# Tuning a nanobody against a Flavobacteriaceae four-helix bundle

The target is a four-helix bundle protein from Flavobacteriaceae.

Target sequence: MSKLEFIEVFKKRTKKLSIDIILLLNTQKKSPAINVITYQLIKSATSTAANYRASCIARSKKEFYAKMSITAEEADETVFWLEILLDSKLIEEESI

Starting nanobody, numbered sequentially along the chain: QVQLVESGGGLVQAGGSLRLSCAASGRTSGITAMGWFRQAPGKERDIVAAIHLIINMPYYADSVKGRFTISRDNAKNTVYLQMNSLKPEDTAVYYCNAEYLGDEDVEALDSWGQGTQVTVSS

Structure prediction before any mutation:
Amino acid sequence: MSKLEFIEVFKKRTKKLSIDIILLLNTQKKSPAINVITYQLIKSATSTAANYRASCIARSKKEFYAKMSITAEEADETVFWLEILLDSKLIEEESI
Amino acid sequence: QVQLVESGGGLVQAGGSLRLSCAASGRTSGITAMGWFRQAPGKERDIVAAIHLIINMPYYADSVKGRFTISRDNAKNTVYLQMNSLKPEDTAVYYCNAEYLGDEDVEALDSWGQGTQVTVSS
């Protein structure tokens, strides 16, 4: 119940977020607005997952913090695009 | 180096609520994640909820999603577990643990405290 368990839960959580976003967007009607947001949201969510995994194999503290900082930025961007979808009423709150 | 103190457990009726606290002290600047685990008698210790402090992302086990909420006090290295709609199967000793960046890599504490008992009566 150690380092490995925290790493594994957040690997799974970031990956699940990416998958849930993809599945949500597959159920939306296409429009220019949804298409733009779809690209940005999928990109930031998958980058969050990929960069988290990269930080877990960092070879130095400097590399770890650099990769984890990118992860945090991408996670925040993912939240931003989800908020845009919710506030614009392009999706329903219960879908998230 | 880092010490974690759990508090807030108790006896509560099914459907009730409790709020657990985990306060970190000592060398806390490297803490990257904090989380709650629970162990019922005769069972292994299982993760309940966690929050990654750098990416600000919570995690919940399926059995507690929608009922439990993990949160943090940004000014302190303290996390809370708000436990609502408690069920008898939530009865366990609840432990806190943390992930921190050590000298070489990310580490978790090897030792567990005594925890805080949560008992949910039917």

All structures and outcomes here are computed predictions, and none has been measured.

## Mutant 1

Q: What happens to target engagement with valine in place of the binder's Ile51 and aspartate in place of Glu99?

A: It probably weakens. Position 51 only grazes target Phe10 either way. The shorter Asp99 stays against target Phe6 and adds a salt bridge to target Lys3, which also hydrogen-bonds to the backbone of binder Tyr100. These gains do not explain the decline. The starting design remains the current lead.

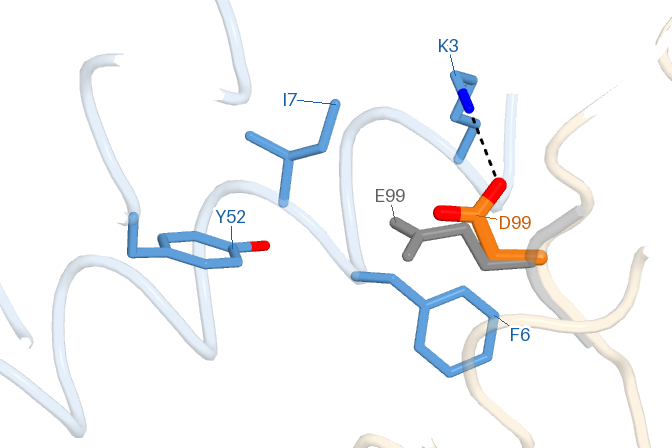
Aspartate (new, orange) in place of Glu99 (old, gray), with target Lys3 and Phe6 in blue. Here and below, any dashes link polar atoms that lie close in one sampled model; some don't hold up in repeat predictions, and the text doesn't count them.

## Mutant 2

Q: How does a mutant with phenylalanine in place of Ile54 and arginine in place of Ala108 stack up against the current lead?

A: Ahead on predicted binding, so both changes carry forward. Phe54 keeps target Tyr65 and Met68 and also reaches Phe64, plausibly because a ring suits this aromatic patch. Position 108 trades target Ser2 and Lys3 for Ile7 and Phe64, nonpolar partners for arginine's long stem. Either change could be responsible.

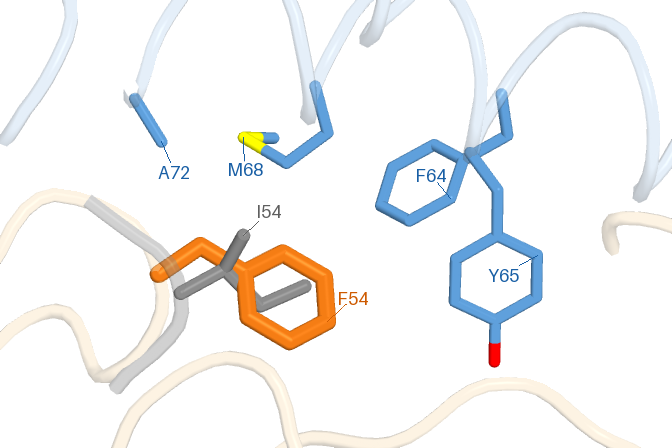
Phenylalanine in place of Ile54, beside target Phe64, Tyr65 and Met68.

## Mutant 3

Q: Do methionine in place of Leu101 and proline in place of Gly102 leave binding intact?

A: No, predicted binding suffers. Met101 holds target Phe64 and Tyr65 but lets go of Lys61. Pro102 meets target Phe64 but lacks glycine's backbone hydrogen bond to Lys61. Binder residues 99, 106 and 108 also lose contacts, so rigid proline may be reshaping the CDR3 loop.

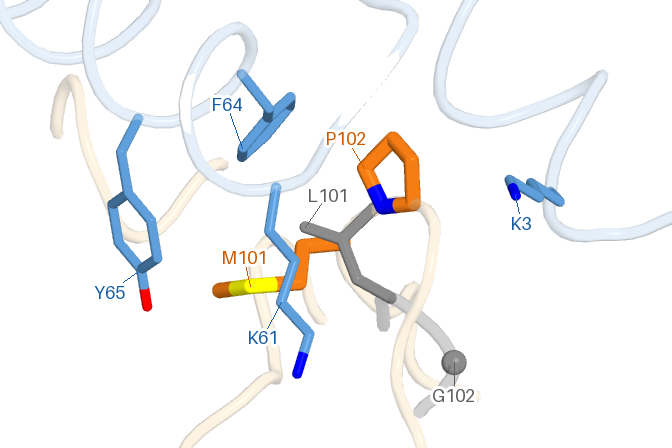
Methionine and proline in place of Leu101 and Gly102, near target Lys61, Phe64 and Tyr65.

## Mutant 4

Q: Would you expect tyrosine in place of Phe54 and alanine in place of Gly102 to loosen the binder's hold?

A: No, the modelled hold is about the same, and neither change is kept. Tyr54 loses target Phe64 but still rests on Tyr65 and Met68. Ala102 preserves the backbone bond to target Lys61, suggesting there is room for a methyl group.

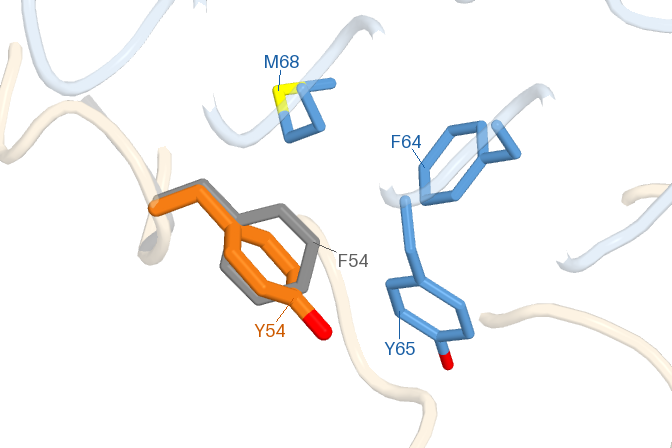
Tyrosine in place of Phe54, with target Phe64, Tyr65 and Met68.

## Mutant 5

Q: What do you predict for engagement with arginine in place of Gly30, isoleucine in place of Phe54 and serine in place of Gly102?

A: Probably little difference, so the current lead stands. Arg30 brings a like charge near target Lys61, while little Ser102 keeps the backbone bond to that lysine. Ile54 touches target Phe64 and Met68 but misses Tyr65. A ring at 54 may be dispensable, though the other changes cloud the comparison.

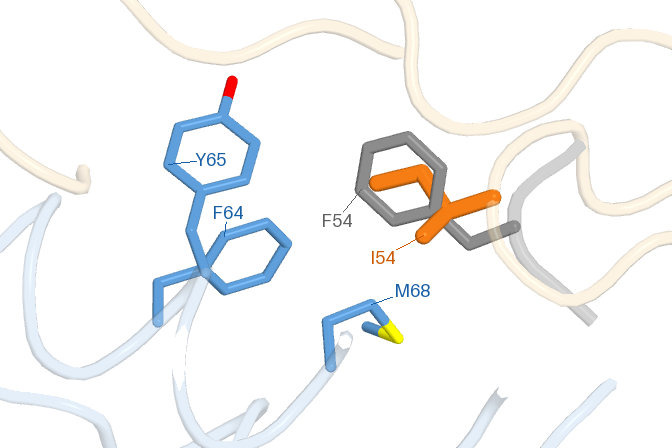
Isoleucine in place of Phe54, with target Phe64, Tyr65 and Met68.

## Mutant 6

Q: How does tyrosine in place of Phe54, now with histidine in place of Gly102, compare with the current lead?

A: It falls behind in predicted binding. Tyr54 behaves as in mutant 4, which differs only at 102, so histidine is implicated. His102 finds no lasting partner and loses the bond to target Lys61, while binder Ile47 and Asn97 come away from target Phe6. The extra bulk may shift how the nanobody sits.

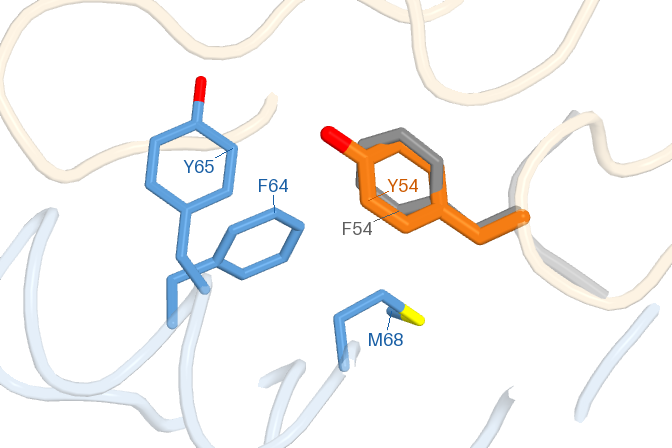
Tyrosine in place of Phe54, near target Phe64, Tyr65 and Met68.

## Mutant 7

Q: Does binding stay intact with arginine in place of the binder's His52 and lysine in place of Arg108?

A: No, it is predicted to be badly impaired. His52 had nestled among target Phe10, Tyr52 and Met68, and Arg108 against target Ile7 and Phe64. The mutant cannot be placed reliably, so its contacts are unknown. Burying a long, charged side chain at 52 is one plausible cost.

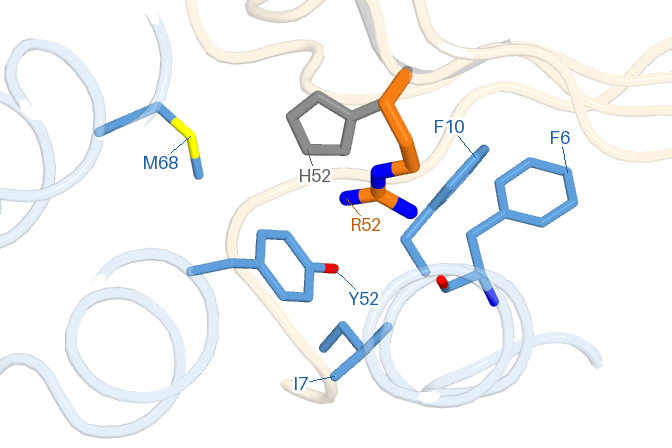
Arginine in place of His52, overlaid on the current lead's pose near target Phe10, Tyr52 and Met68.

## Mutant 8

Q: Would tyrosine in place of Ser29 and arginine in place of Tyr59 loosen the hold?

A: Yes, the computed hold loosens greatly. Ser29 had only brushed target Tyr65, whereas Tyr59 covered target Val9 and Phe10. Arginine would replace that aromatic cover with a positive charge near target Arg13. This reason is tentative, since no dependable bound arrangement emerges.

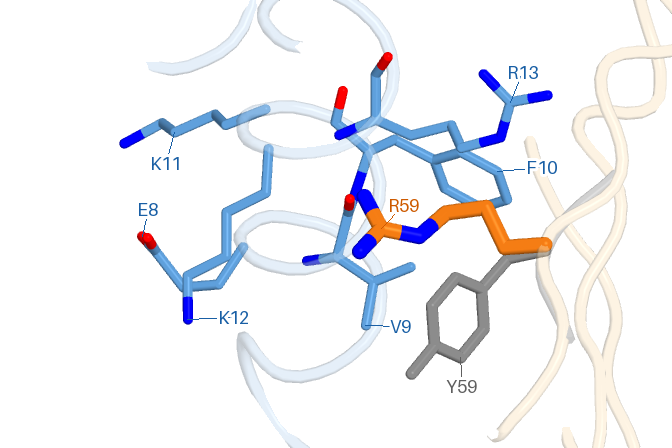
Arginine in place of Tyr59, overlaid on the current lead's pose near target Val9, Phe10 and Arg13.

## Mutant 9

Q: What follows for engagement from valine in place of Arg27 and leucine in place of His52?

A: Probably no real difference, and neither is adopted. Position 27 makes no consistent contact in either form. Leu52 keeps target Phe10 and Tyr52 while losing Met68, so a medium-sized, uncharged side chain seems able to stand in for histidine.

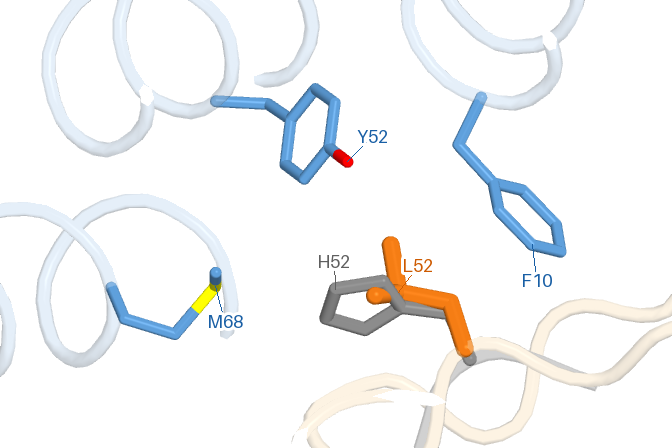
Leucine in place of His52, among target Phe10, Tyr52 and Met68.

## Mutant 10

Q: Where do tyrosine in place of Gly102 and serine in place of Arg108 put the binder relative to the current lead?

A: Far behind on predicted binding. Tyr102 lies against target Ser60, Lys61 and Phe64 but forfeits the backbone bond, and binder Leu101 also loses target Lys61. Ser108 appears too short to reach target Ile7 and Phe64. The added packing apparently cannot repay these losses.

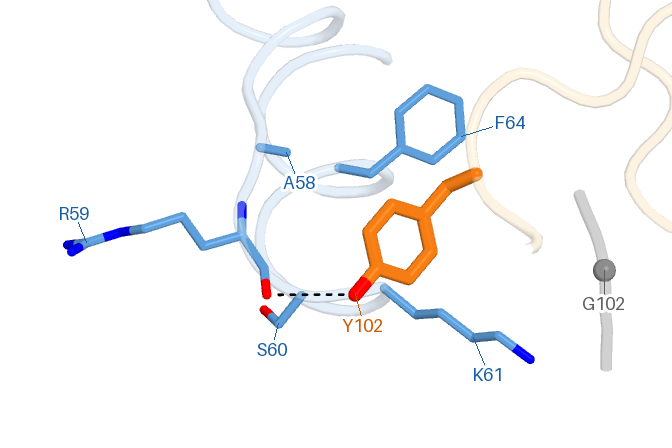
Tyrosine in place of Gly102 near target Ser60, Lys61 and Phe64, with the earlier binder overlaid on the new pose.

## Mutant 11

Q: Is binding preserved with leucine in place of Pro58 and tryptophan in place of Asn97?

A: No, modelled binding drops sharply. Leu58 retains the backbone hydrogen bond to target Arg13, though without proline's stiffness. Trp97 still meets target Phe6 but loses asparagine's hydrogen bond to Ser2. Binder Phe37 moves from target Glu5 to Met1, and binder Arg108 leaves target Phe64, perhaps because the large ring crowds the interface.

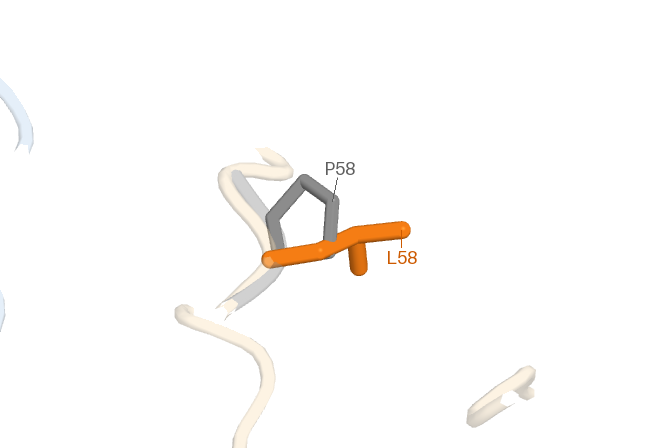
Leucine in place of Pro58, with no target residue near enough to draw.

## Mutant 12

Q: Should glutamine in place of His52 and tyrosine in place of Asp110 loosen the hold?

A: No, the predicted hold tightens, and this becomes the current lead. Gln52 keeps target Phe10 and Tyr52 but not Met68, as leucine did. Where Asp110 merely skimmed target Ser2 and Lys3, Tyr110 leans on target Leu4 and hydrogen-bonds to its backbone. That anchor is an attractive explanation, although neither change is tested alone.

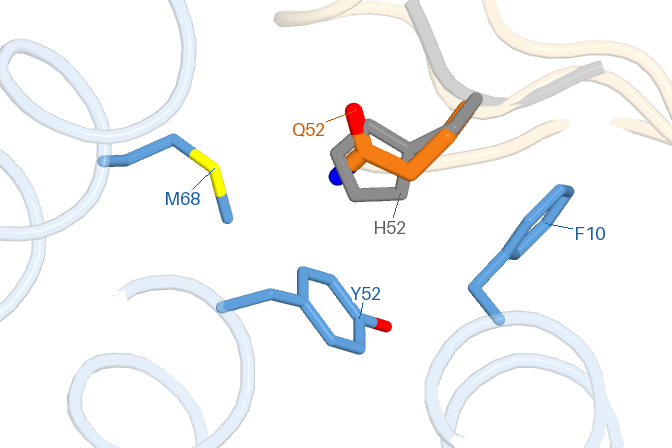
Glutamine in place of His52, among target Phe10, Tyr52 and Met68.

## Mutant 13

Q: How will engagement respond to glutamine in place of Gly102 and methionine in place of Tyr110?

A: It probably weakens. Gln102 hardly reaches target Lys61, and the backbone bond disappears. Met110 finds target Phe6 but gives up both packing and hydrogen bonding with Leu4. Methionine has no hydroxyl, so it may replace only tyrosine's nonpolar role.

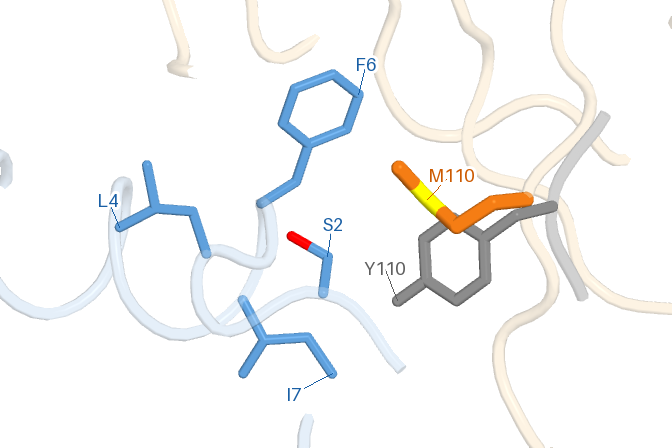
Methionine in place of Tyr110, near target Leu4 and Phe6.

## Mutant 14

Q: How does the binder rank with histidine in place of Gly35, leucine in place of Tyr59 and arginine in place of Glu99?

A: Far below the current lead in predicted binding. Gly35 had lightly touched target Phe6, and Glu99 lay against it, so added bulk and a reversed charge converge on one ring. Leucine may also cover target Val9 and Phe10 less well than tyrosine. With no trustworthy complex, these remain guesses.

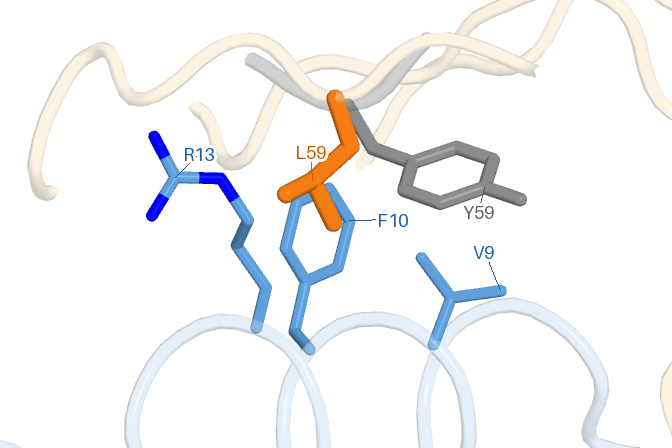
Leucine in place of Tyr59, overlaid on the current lead's pose near target Val9, Phe10 and Arg13.

## Mutant 15

Q: Do isoleucine in place of Thr28, methionine in place of Ile55 and tyrosine in place of Arg108 leave binding intact?

A: Yes, and predicted binding improves, so all three carry forward. Position 28 has no stable contact before or after. Met55 keeps target Thr71 and Ala75, drops Ala72 and gains Thr14 and Tyr52, perhaps because its flexible chain reaches farther between the helices. Tyr108 meets target Ile7 as arginine did, suggesting that charge is unnecessary there. The credit cannot be divided.

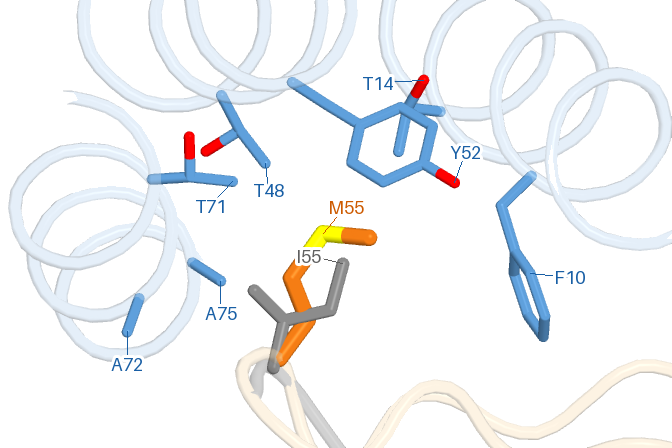
Methionine in place of Ile55, among target Thr14, Tyr52, Thr71 and Ala75.

## Mutant 16

Q: Would you expect tryptophan in place of both Glu99 and Gly102 to loosen the hold?

A: Yes, the modelled hold is far looser. Glu99 had rested on target Phe6, and Gly102 supplied the backbone bond to target Lys61. The new contacts are too uncertain to describe, but two large rings may prevent CDR3 from settling against the target.

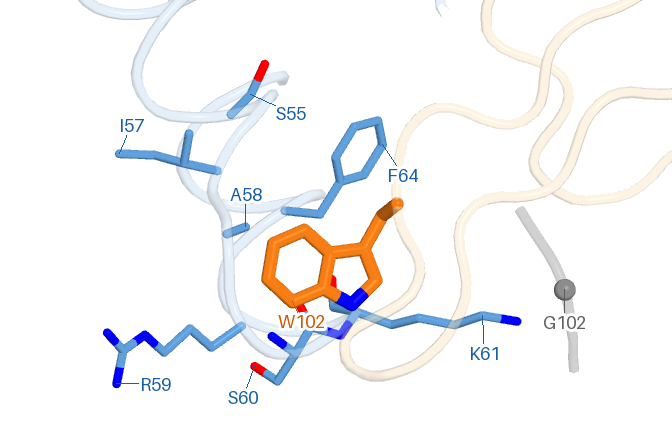
Tryptophan in place of Gly102, overlaid on the current lead's pose near target Ser60, Lys61 and Phe64.

## Mutant 17

Q: What is the consequence for engagement of serine in place of Gly35 and arginine in place of Val106?

A: Probably much weaker engagement, so neither is kept. Val106 had fitted against target Ala58, Ser60 and Lys61, a basic stretch that could repel arginine. Serine may crowd the space beside target Phe6. No convincing placement is found to distinguish these ideas.

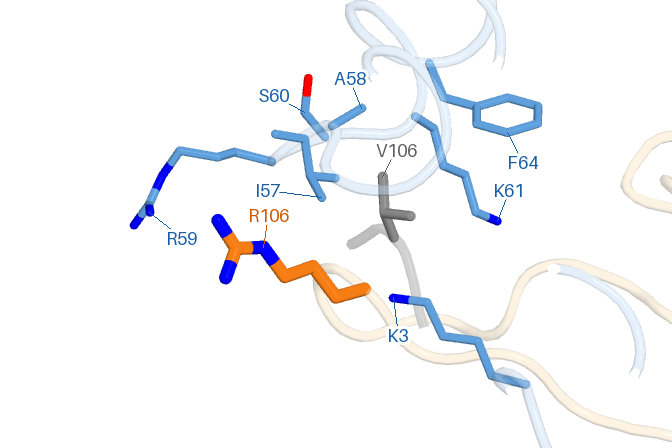
Arginine in place of Val106, near target Ala58, Arg59, Ser60 and Lys61.

## What the predictions favor

Mutant 15 is the best design overall, far ahead of the start in predicted binding, with an interface modelled at moderate confidence. It differs from the start by Ile28, Gln52, Phe54, Met55, Tyr108 and Tyr110.

Final sequence: QVQLVESGGGLVQAGGSLRLSCAASGRISGITAMGWFRQAPGKERDIVAAIQLFMNMPYYADSVKGRFTISRDNAKNTVYLQMNSLKPEDTAVYYCNAEYLGDEDVEYLYSWGQGTQVTVSS

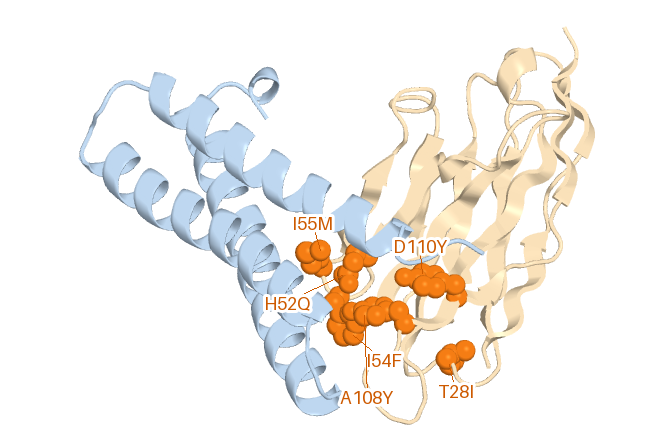
The final complex, with the target pale blue, the binder pale orange and side chains that differ from the start as orange spheres.

The predictions favor close, largely nonpolar cover for the target's aromatic residues. Binder Ala33, Phe37, Ile47, Ala50, Asn97 and Glu99 surround target Phe6. Binder Met57 and Tyr59 cover target Phe10, alongside a medium-sized, uncharged residue at 52. Hydrophobic side chains at 54 and 101 meet the patch around target Phe64 and Tyr65.

Around this core, the favored design has flexible methionine at 55, compact valine at 106, a side chain at 108 long enough to reach target Ile7, and tyrosine at 110 to bond with the backbone of target Leu4. The binder's backbone at 58 and 102 holds target Arg13 and Lys61, and among the residues tried at 102, only glycine, alanine and serine preserve that bond.

Because the changes come in groups, most warnings are inferences. The predictions argue against bulk or proline at 102, arginine at 52, 59, 99 or 106, tryptophan at 97 or 99, enlarging Gly35, and giving up Tyr59 or Tyr110.